# Fitting an antibody around a lysine on an isomerase

Near the end of a helix in 5-carboxymethyl-2-hydroxymuconate isomerase, from an Oceanospirillaceae bacterium, sits a lysine that both chains of this antibody Fv reached in the starting model. Beyond it runs a short, glycine-containing loop, and a second helix lies alongside.

Target sequence: MPHCVIEISNQLSNSVTPEKLLRSVFEVHVKSGLFEPDHIKVRCTGYDHQVCGTGSDRFIHATSHIMAGRTPEQKKGLSNMIVQCLIDLGITSAAMSAQVVDLDPSYVTFSD

Starting heavy and light chains: VH: EVQLVESGGGLIQPGGSLRLSCAASGLTVSKYYMHWVRQAPGKGLEWVSVLGLEGDADYADSVKGRFTISRNNSKNTLYLQMNSLRAEDTAIYYCARVWNMGLSSWGQGTLVTVSS VL: DIQMTQSPSSVSASVGDRVTITCRASQGIDWSLAWYQQKPGKAPQLLIYAISSLQSGVPPRFSGSGSGTDFTLTITSLQPEDFASYYCQQIDYNMIITFGGGTKVEIK

The predicted pose of the binder on its target:
Amino acid sequence: MPHCVIEISNQLSNSVTPEKLLRSVFEVHVKSGLFEPDHIKVRCTGYDHQVCGTGSDRFIHATSHIMAGRTPEQKKGLSNMIVQCLIDLGITSAAMSAQVVDLDPSYVTFSD
Amino acid sequence: EVQLVESGGGLIQPGGSLRLSCAASGLTVSKYYMHWVRQAPGKGLEWVSVLGLEGDADYADSVKGRFTISRNNSKNTLYLQMNSLRAEDTAIYYCARVWNMGLSSWGQGTLVTVSS
Amino acid sequence: DIQMTQSPSSVSASVGDRVTITCRASQGIDWSLAWYQQKPGKAPQLLIYAISSLQSGVPPRFSGSGSGTDFTLTITSLQPEDFASYYCQQIDYNMIITFGGGTKVEIK
């Protein structure tokens, strides 16, 4: 863990491939130094229909679910790094946002 | 426990070349952003280079075009190829990696002296 | 590139003194500001990361603060083992690192 879920307007597929998006967001989590690389999971899901206040009706929003114990500064730093990553990919004319959320203590994982 | 060990330093004349090595244990170098940092005698710390996960690299302006960072994944070793060495490249060279948004793992350093 | 201006370049102090070191960035920086301690002949050691978070094993007399462009490392009661050089550092999104010029803390 982390689990990073990216919600994206399907109209952005001409601007960035899912493979490039996922790899770039994965790399941001590595750059932060907060996580063992083998624990990072990134995935995306697309939307065909949305309304956005920007008028372009395009968005990309990333939520990273992490183990509790990081400081607010570390979490905000990670969110800023994710948004900067999206900007650097050349995504424009879209609402871009990111957040970091602590996993509930009920979180369970299987390890080999 | 992470351990980084630099080697390959020595005395070289201006214009010469050296390759520095950083042997790693306790981490896999290809999975982390790895850095070289140097310190001239009696001076402060100066960042030199970073190697990314896909083999992409960035360099300080002072070494760009002369130094090349690389790795050998099977040997778990980071390298710094230094060409066209100048007197101002005289320094202790450290390898390091980022953890907790800081350089928390450092080697002990290897000395490079460039003098005629 | 972001420039880091650190002051003072040196300070003479006695055991028990309060020491304050400042670092100014040429532009606003996020949460990547770190502080290092370096003793002669040794590699630097991380003291503080993310502006104010103490690295494991660092005594509570060390503290970091600041925001935007202005940052401070404070030692509230200087001990004999604290006579060393101190560096601030930022790391940007592209993993490019900039250090401050350093501060040598010497025994008076």
């Amino acid at each position: 863990m982390p689990h990073c879920v990216i919600e994206i307007s399907n109209q952005l597929s001409n601007s960035v491939t899912p493979e490039k998006l996922l790899r770039s967001v994965f790399e941001v989590h590595v750059k932060s130094g907060l996580f063992e690389p083998d624990h990072i999971k990134v995935r995306c899901t697309g939307y065909d229909h949305q309304v956005c206040g920007t008028g372009s009706d395009r968005f990309i929003h990333a939520t990273s679910h992490i183990m509790a114990g990081r400081t607010p500064e570390q979490k905000k730093g990670l969110s800023n790094m994710i948004v900067q990553c999206l900007i650097d990919l050349g995504i424009t004319s879209a609402a871009m946002s990111a957040q970091v959320v602590d996993l509930d203590p009920s979180y369970v994982t299987f390890s080999d | 426990e992470v351990q980084l060990v630099e080697s390959g330093g020595g005395l070289i004349q201006p214009g010469g070349s050296l390759r520095l090595s950083c042997a790693a244990s306790g981490l896999t170098v290809s999975k982390y952003y790895m850095h070289w940092v140097r310190q001239a005698p009696g001076k402060g710390l100066e960042w030199v280079s970073v190697l990314g996960l896909e083999g992409d690299a960035d360099y300080a302006d002072s070494v760009k075009g002369r130094f090349t960072i690389s790795r050998n994944n099977s040997k778990n070793t980071l390298y710094l190829q230094m060409n066209s060495l100048r007197a101002e490249d005289t320094a202790i060279y450290y390898c390091a990696r980022v953890w907790n948004m800081g350089l928390s793992s450092w080697g002990q350093g290897t000395l490079v002296t460039v003098s005629s | 590139d972001i420039q880091m201006t650190q002051s003072p370049s040196s300070v003479s102090a006695s055991v028990g003194d309060r020491v304050t070191i400042t670092c100014r960035a040429s532009q606003g920086i996020d949460w990547s500001l770190a502080w290092y301690q370096q003793k002669p002949g040794k590699a630097p050691q991380l003291l503080i990361y993310a502006i104010s978070s103490l690295q494991s094993g660092v005594p509570p007399r060390f503290s970091g603060s600041g925001s935007g462009t202005d940052f401070t490392l404070t030692i509230t009661s200087l001990q004999p083992e604290d006579f060393a050089s101190y560096y601030c550092q930022q790391i940007d999104y592209n993993m490019i690192i900039t250090f401050g010029g350093g501060t040598k803390v010497e025994i008076k």

Numbering is sequential along each chain. All structures here were computer models, and their effects on binding were predicted, not measured. Each design was compared with the reference, the best design up to that point.

## The edges of the site

Heavy Y32→R with light S53→Y ranked far worse than the start. Heavy Y32 had hydrogen-bonded to target E36 and rested on P37, while light S53 had only grazed target T71. Arginine might seem a natural partner for a glutamate, but the model could not place this design reliably, and neither swap could be blamed alone.

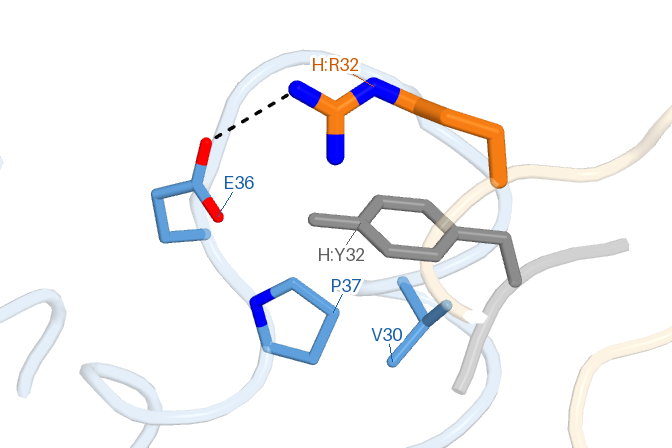
Heavy Y32→R near target V30, E36 and P37, with the old side chain gray, the new one orange and the target's residues blue. Only one of the repeated predictions is pictured each time, with dashes for its possible hydrogen bonds; the text goes by what most predictions agree on, which may be fewer bonds.

Light Y49→Q with light M95→Y also ranked far lower. Y49, a framework residue, had lain against target Q74, and M95 against that central lysine, target K31. Trading a ring for an amide and a flexible chain for a ring may have spoiled either fit, but there was no trustworthy pose to show which.

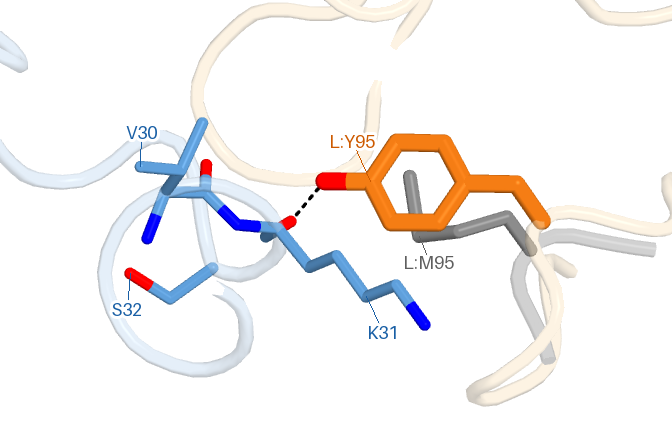
Light M95→Y beside target V30, K31 and S32.

Heavy E54→V left the ranking essentially unchanged. The glutamate had sat close to the like charge of target E27, whereas valine only brushed R23 and E27. Removing an apparent repulsion brought no gain, perhaps because little replaced it.

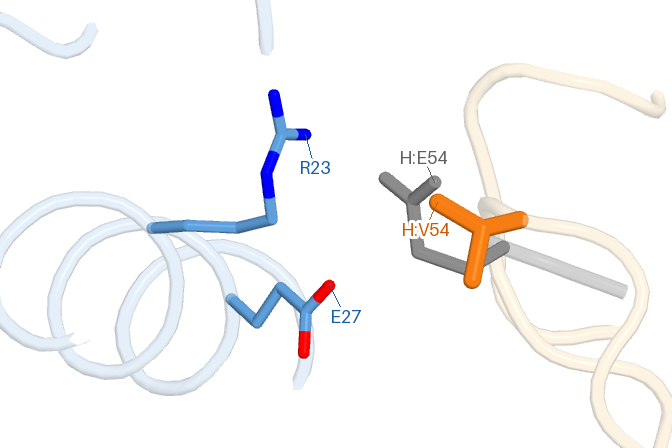
Heavy E54→V near target R23 and E27.

## The light chain along the second helix

Light D30→Y with light S53→A ranked better and became the reference. D30 had hardly reached target N80, but tyrosine packed against Q84, plausibly because a broad ring can cover the aliphatic stretch of a glutamine. Position 53 traded a faint contact with target T71 for one with E73. The added packing was a tempting explanation, though the swaps were never separated.

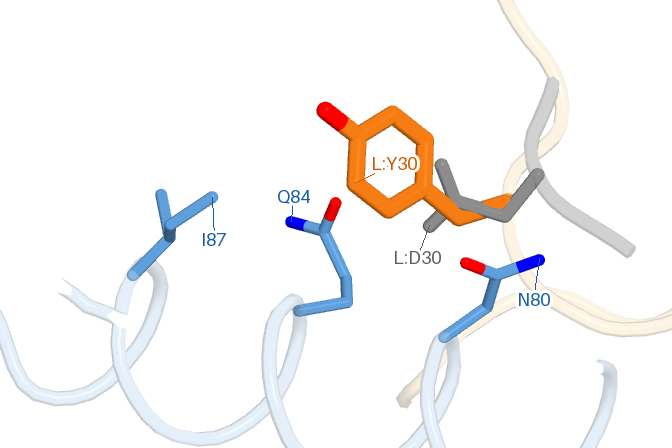
Light D30→Y near target N80, Q84 and I87, with the old binder laid onto the new pose.

With light S52→T and light A53→L, the design was expected to be a weaker binder. Both original residues had just skimmed target E73. The bulkier, branched replacements may have crowded this edge, although their pose was too uncertain to tell.

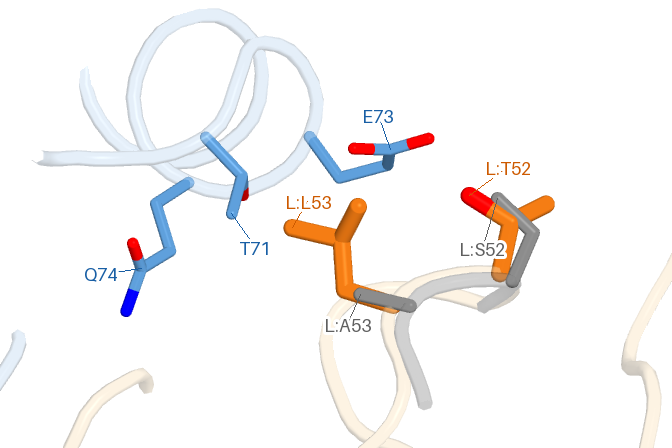
Light A53→L and S52→T near target T71, E73 and Q74, with the variant laid onto the earlier design's pose.

Light A53→G ranked higher and was carried forward. Glycine, like alanine, made only glancing contact with target E73. The differences lay elsewhere: light Y49 gained a hydrogen bond to target T71, while heavy M101 stopped packing on target S32. Removing the methyl group may have given the loop the room or flexibility to bring Y49 into position.

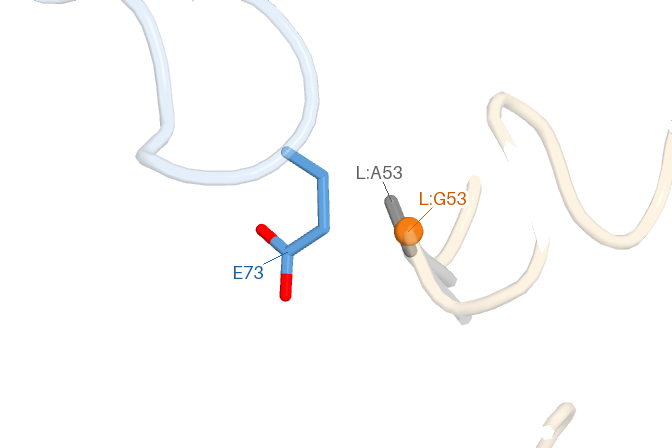
Light A53→G beside target E73.

Light G53→N ranked far below this new reference. Asparagine hydrogen-bonded to target T71, but light Y49 lost its own bond to that threonine and light A50 came off target E73. Heavy E54 gained a salt bridge with target R23 and heavy M101 returned to target S32, evidently without compensating. The new polar contact seemed to come at its neighbours' expense.

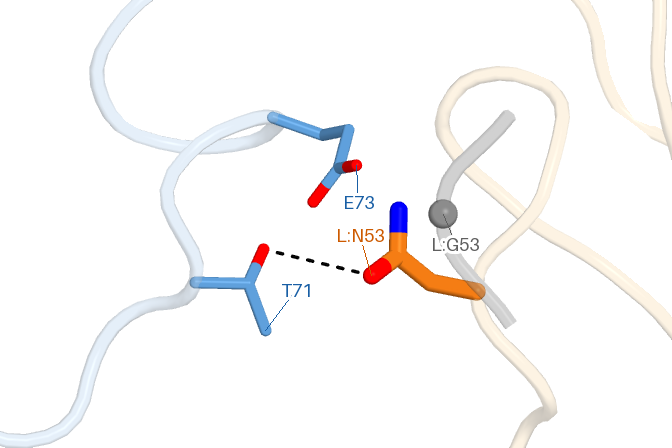
Light G53→N near target T71 and E73.

## The glycine loop and its surroundings

Heavy W99→H ranked worse. Tryptophan had covered target G33 and F35, whereas histidine scarcely reached G33. Glycine leaves the backbone exposed for a flat ring to lie on, and the smaller ring probably could not span this patch.

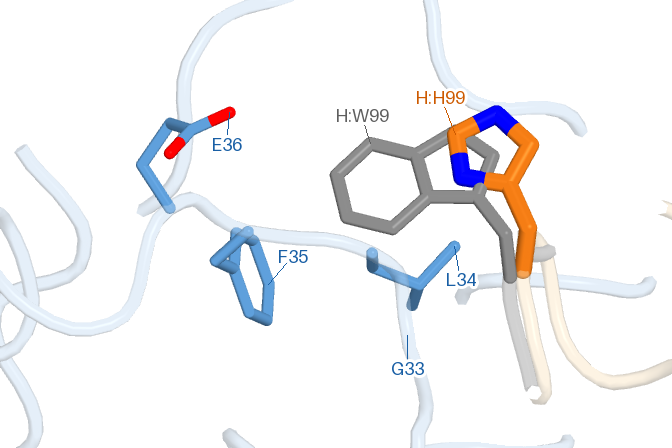
Heavy W99→H beside target G33, L34, F35 and E36.

Heavy Y32→V with light W31→I was expected to be a much weaker binder. Valine gave up the hydrogen bond to target E36 and only grazed V30 and P37. In the reference, light W31 had spread across target V28, K31, M81 and Q84, of which isoleucine kept just M81. Light Y49 also lost its bond to target T71. Both swaps replaced a ring with a shorter branched chain, and either could have driven the drop.

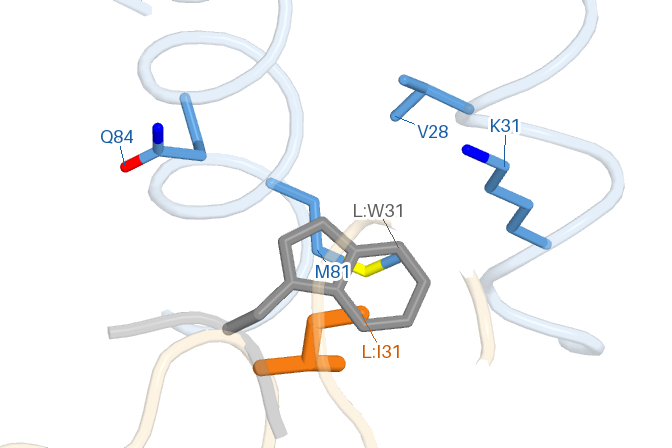
Light W31→I near target V28, K31, M81 and Q84.

Light G53→E ranked far lower. Glutamate packed on target T71 and hydrogen-bonded to it, but brought a negative charge close to target E73. Despite some new contacts elsewhere, hydrogen bonds from light Y49 to target T71 and from heavy N100 to target Q74 disappeared. Repulsion may have contributed, but neutral asparagine had also fared badly, suggesting that the side chain's bulk or its competition for T71 mattered.

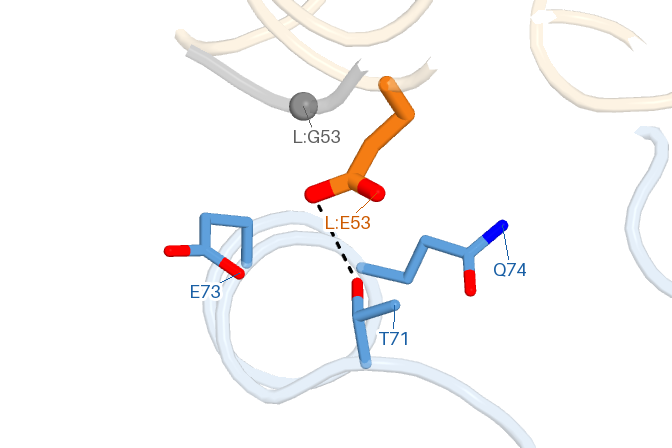
Light G53→E near target T71, E73 and Q74.

Heavy Y32→F together with light Y49→R ranked much worse too. Phenylalanine stayed on target P37 but lacked the hydroxyl to bond with E36. Arginine lost the bond to target T71 and barely met Q74, which also lost its bond from heavy N100. Each tyrosine had combined packing with hydrogen bonding, and their separate contributions remained unknown.

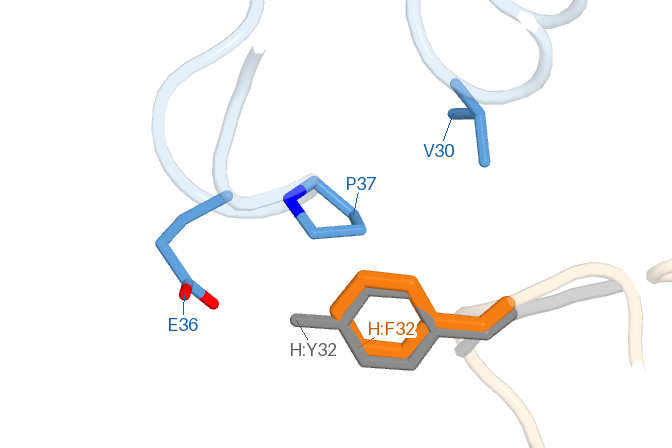
Heavy Y32→F near target V30, E36 and P37.

Heavy Y33→K ranked far beneath the reference. Tyrosine had packed against target V30 and K31, and the lysine design yielded no dependable pose. A likely reading was that it removed a useful flat surface while putting a positive charge beside the target's lysine.

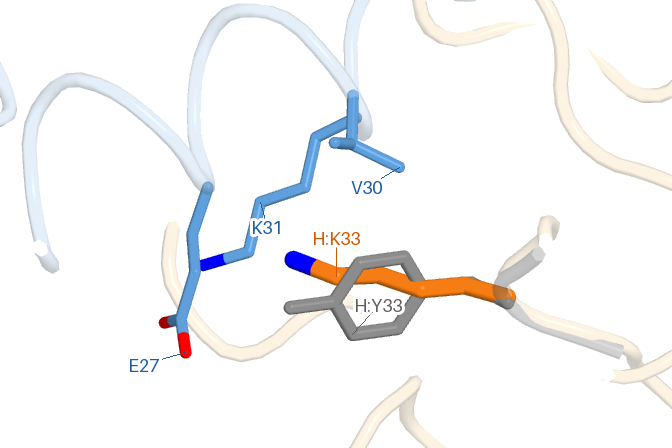
Heavy Y33→K near target E27, V30 and K31, with the variant laid onto the earlier design's pose.

Heavy K31→Y with heavy M101→S was expected to be a far weaker binder. Heavy K31 had packed on target P37 and D38, forming a salt bridge with the aspartate. M101 had lain against target L34 and G77, its backbone bonded to that of S32. Tyrosine cannot supply the charge, nor serine the hydrophobic reach, but the uncertain pose left both explanations open.

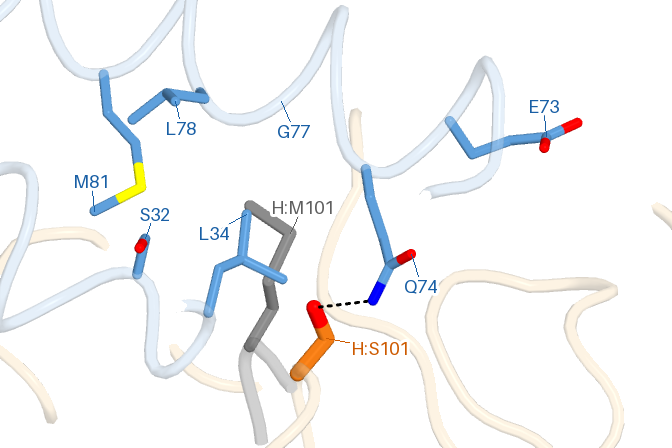
Heavy M101→S among target S32, L34, E73, Q74, G77, L78 and M81.

Heavy W99→F ranked lower. Like histidine, phenylalanine only skimmed target G33 and lost the packing on F35; light A50 also slipped off target E73. With a polar and a nonpolar single ring both falling short, tryptophan's size looked like the important property.

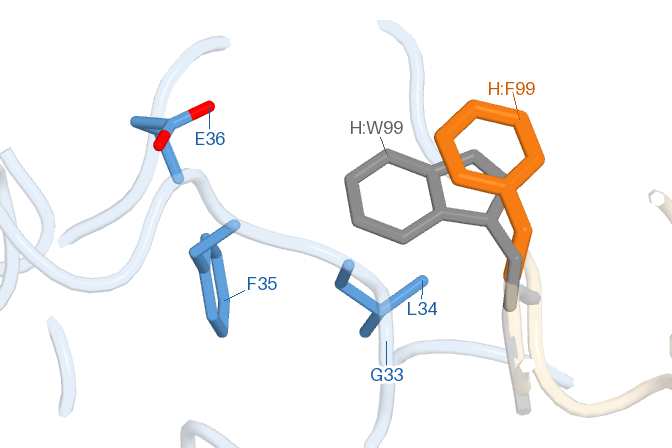
Heavy W99→F beside target G33, L34, F35 and E36.

## Around the lysine's helix

Heavy Y33→D with heavy L53→K ranked far worse. Aspartate lost the tyrosine's packing on target V30 and hardly touched K31, despite their opposite charges. Lysine packed on V30 as leucine had, without adding a salt bridge. The earlier Y33 swap made the missing ring the likelier cause, though this pair could not settle it.

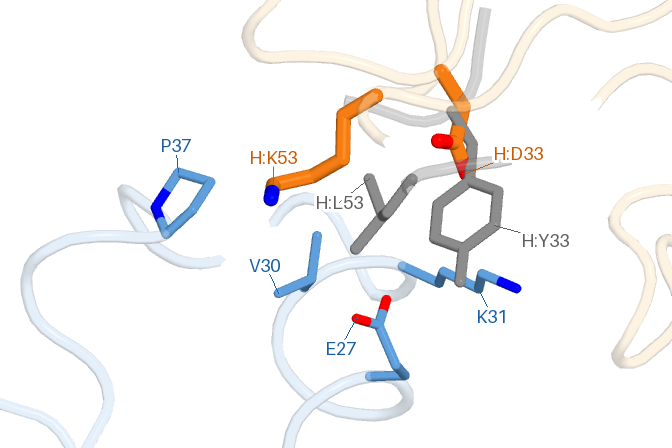
Heavy L53→K and Y33→D near target E27, V30, K31 and P37.

For light G53→F with light M95→I, the ranking was much lower. Glycine had sat at the fringe of target E73, and methionine against target K31. No reliable pose emerged. A large ring at 53 fitted the pattern of unwelcome bulk there, but the stiffer isoleucine could also have mattered.

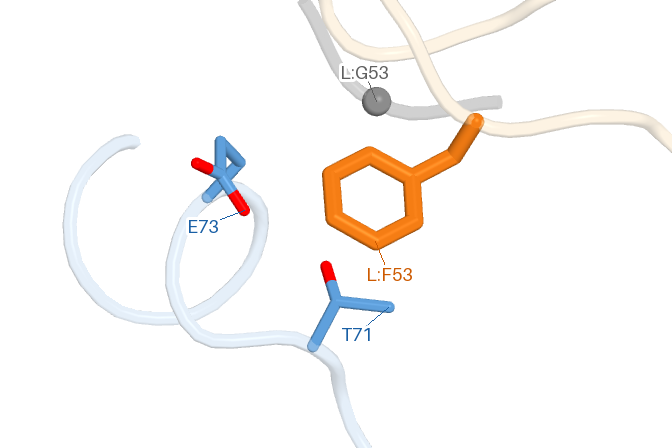
Light G53→F near target T71 and E73.

Heavy L53→R with light Y93→F was expected to be a stronger binder and became the reference. Arginine kept the packing on target V30 and added a salt bridge with E27, a job suited to its aliphatic stem and charged tip. Heavy Y33 also gained packing and a hydrogen bond with E27, and heavy E54 no longer sat close to that charge.

On the light chain, F93 kept the backbone hydrogen bond to target K31, while its packing shifted from Q84 and D88 to C85, a reasonable partner for a less polar ring. Light A50 lost its packing on target E73. Either swap, or both, could have supplied the gain.

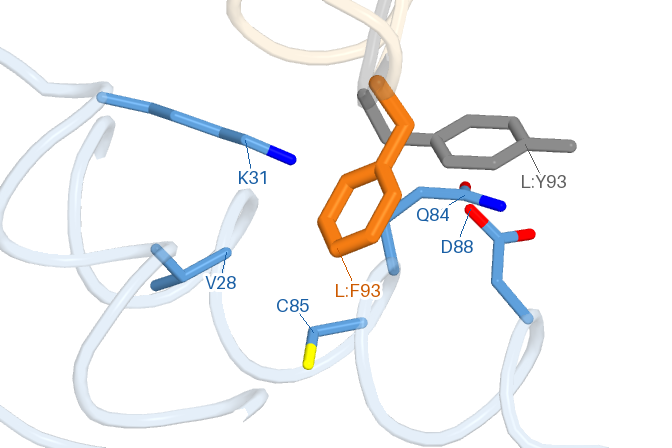
Light Y93→F near target V28, K31, Q84, C85 and D88.

## The assembled interface

That last design was the best overall. It carried heavy L53→R and light D30→Y, S53→G and Y93→F, ranked far higher than the start, and had a confidently predicted interface.

Final heavy and light chains: VH: EVQLVESGGGLIQPGGSLRLSCAASGLTVSKYYMHWVRQAPGKGLEWVSVLGREGDADYADSVKGRFTISRNNSKNTLYLQMNSLRAEDTAIYYCARVWNMGLSSWGQGTLVTVSS VL: DIQMTQSPSSVSASVGDRVTITCRASQGIYWSLAWYQQKPGKAPQLLIYAISGLQSGVPPRFSGSGSGTDFTLTITSLQPEDFASYYCQQIDFNMIITFGGGTKVEIK

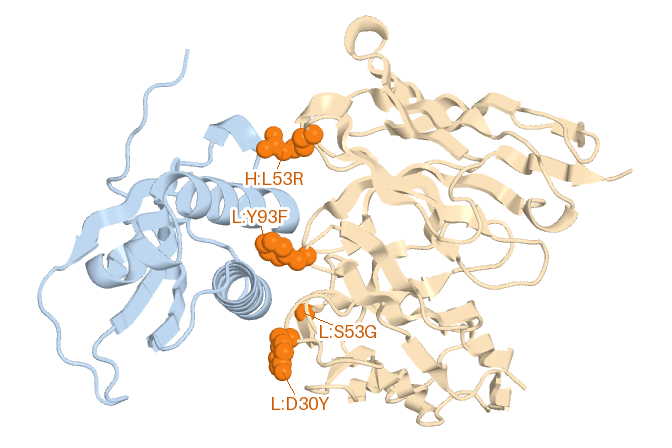
The whole final complex, with the target pale blue, the binder pale orange and the side chains that differ from the start as orange spheres.

## What this target wants

The predictions favored broad rings on the heavy chain: Y33 against target V30 and K31, and tryptophan at 99 over target G33 and F35. Heavy N100 and M101 held target G33 and S32 through backbone hydrogen bonds, with methionine reaching L34, G77 and L78. On the light chain, F93 and M95 met target K31.

Evidence from paired swaps was less certain. It favored keeping light W31 by target M81, and tyrosines at heavy 32 and light 49 to bond with target E36 and T71. It also favored positive side chains facing the target's acids, heavy K31 at D38 and heavy R53 at E27. Light Y30 arrived in an improving pair but was not among the final model's main contacts.

At light 53, the predictions favored glycine, apparently leaving target T71 to light Y49. They argued against larger side chains there, even ones that made a hydrogen bond, against smaller rings at heavy 99, and against trading the ring at heavy 33 for a charge.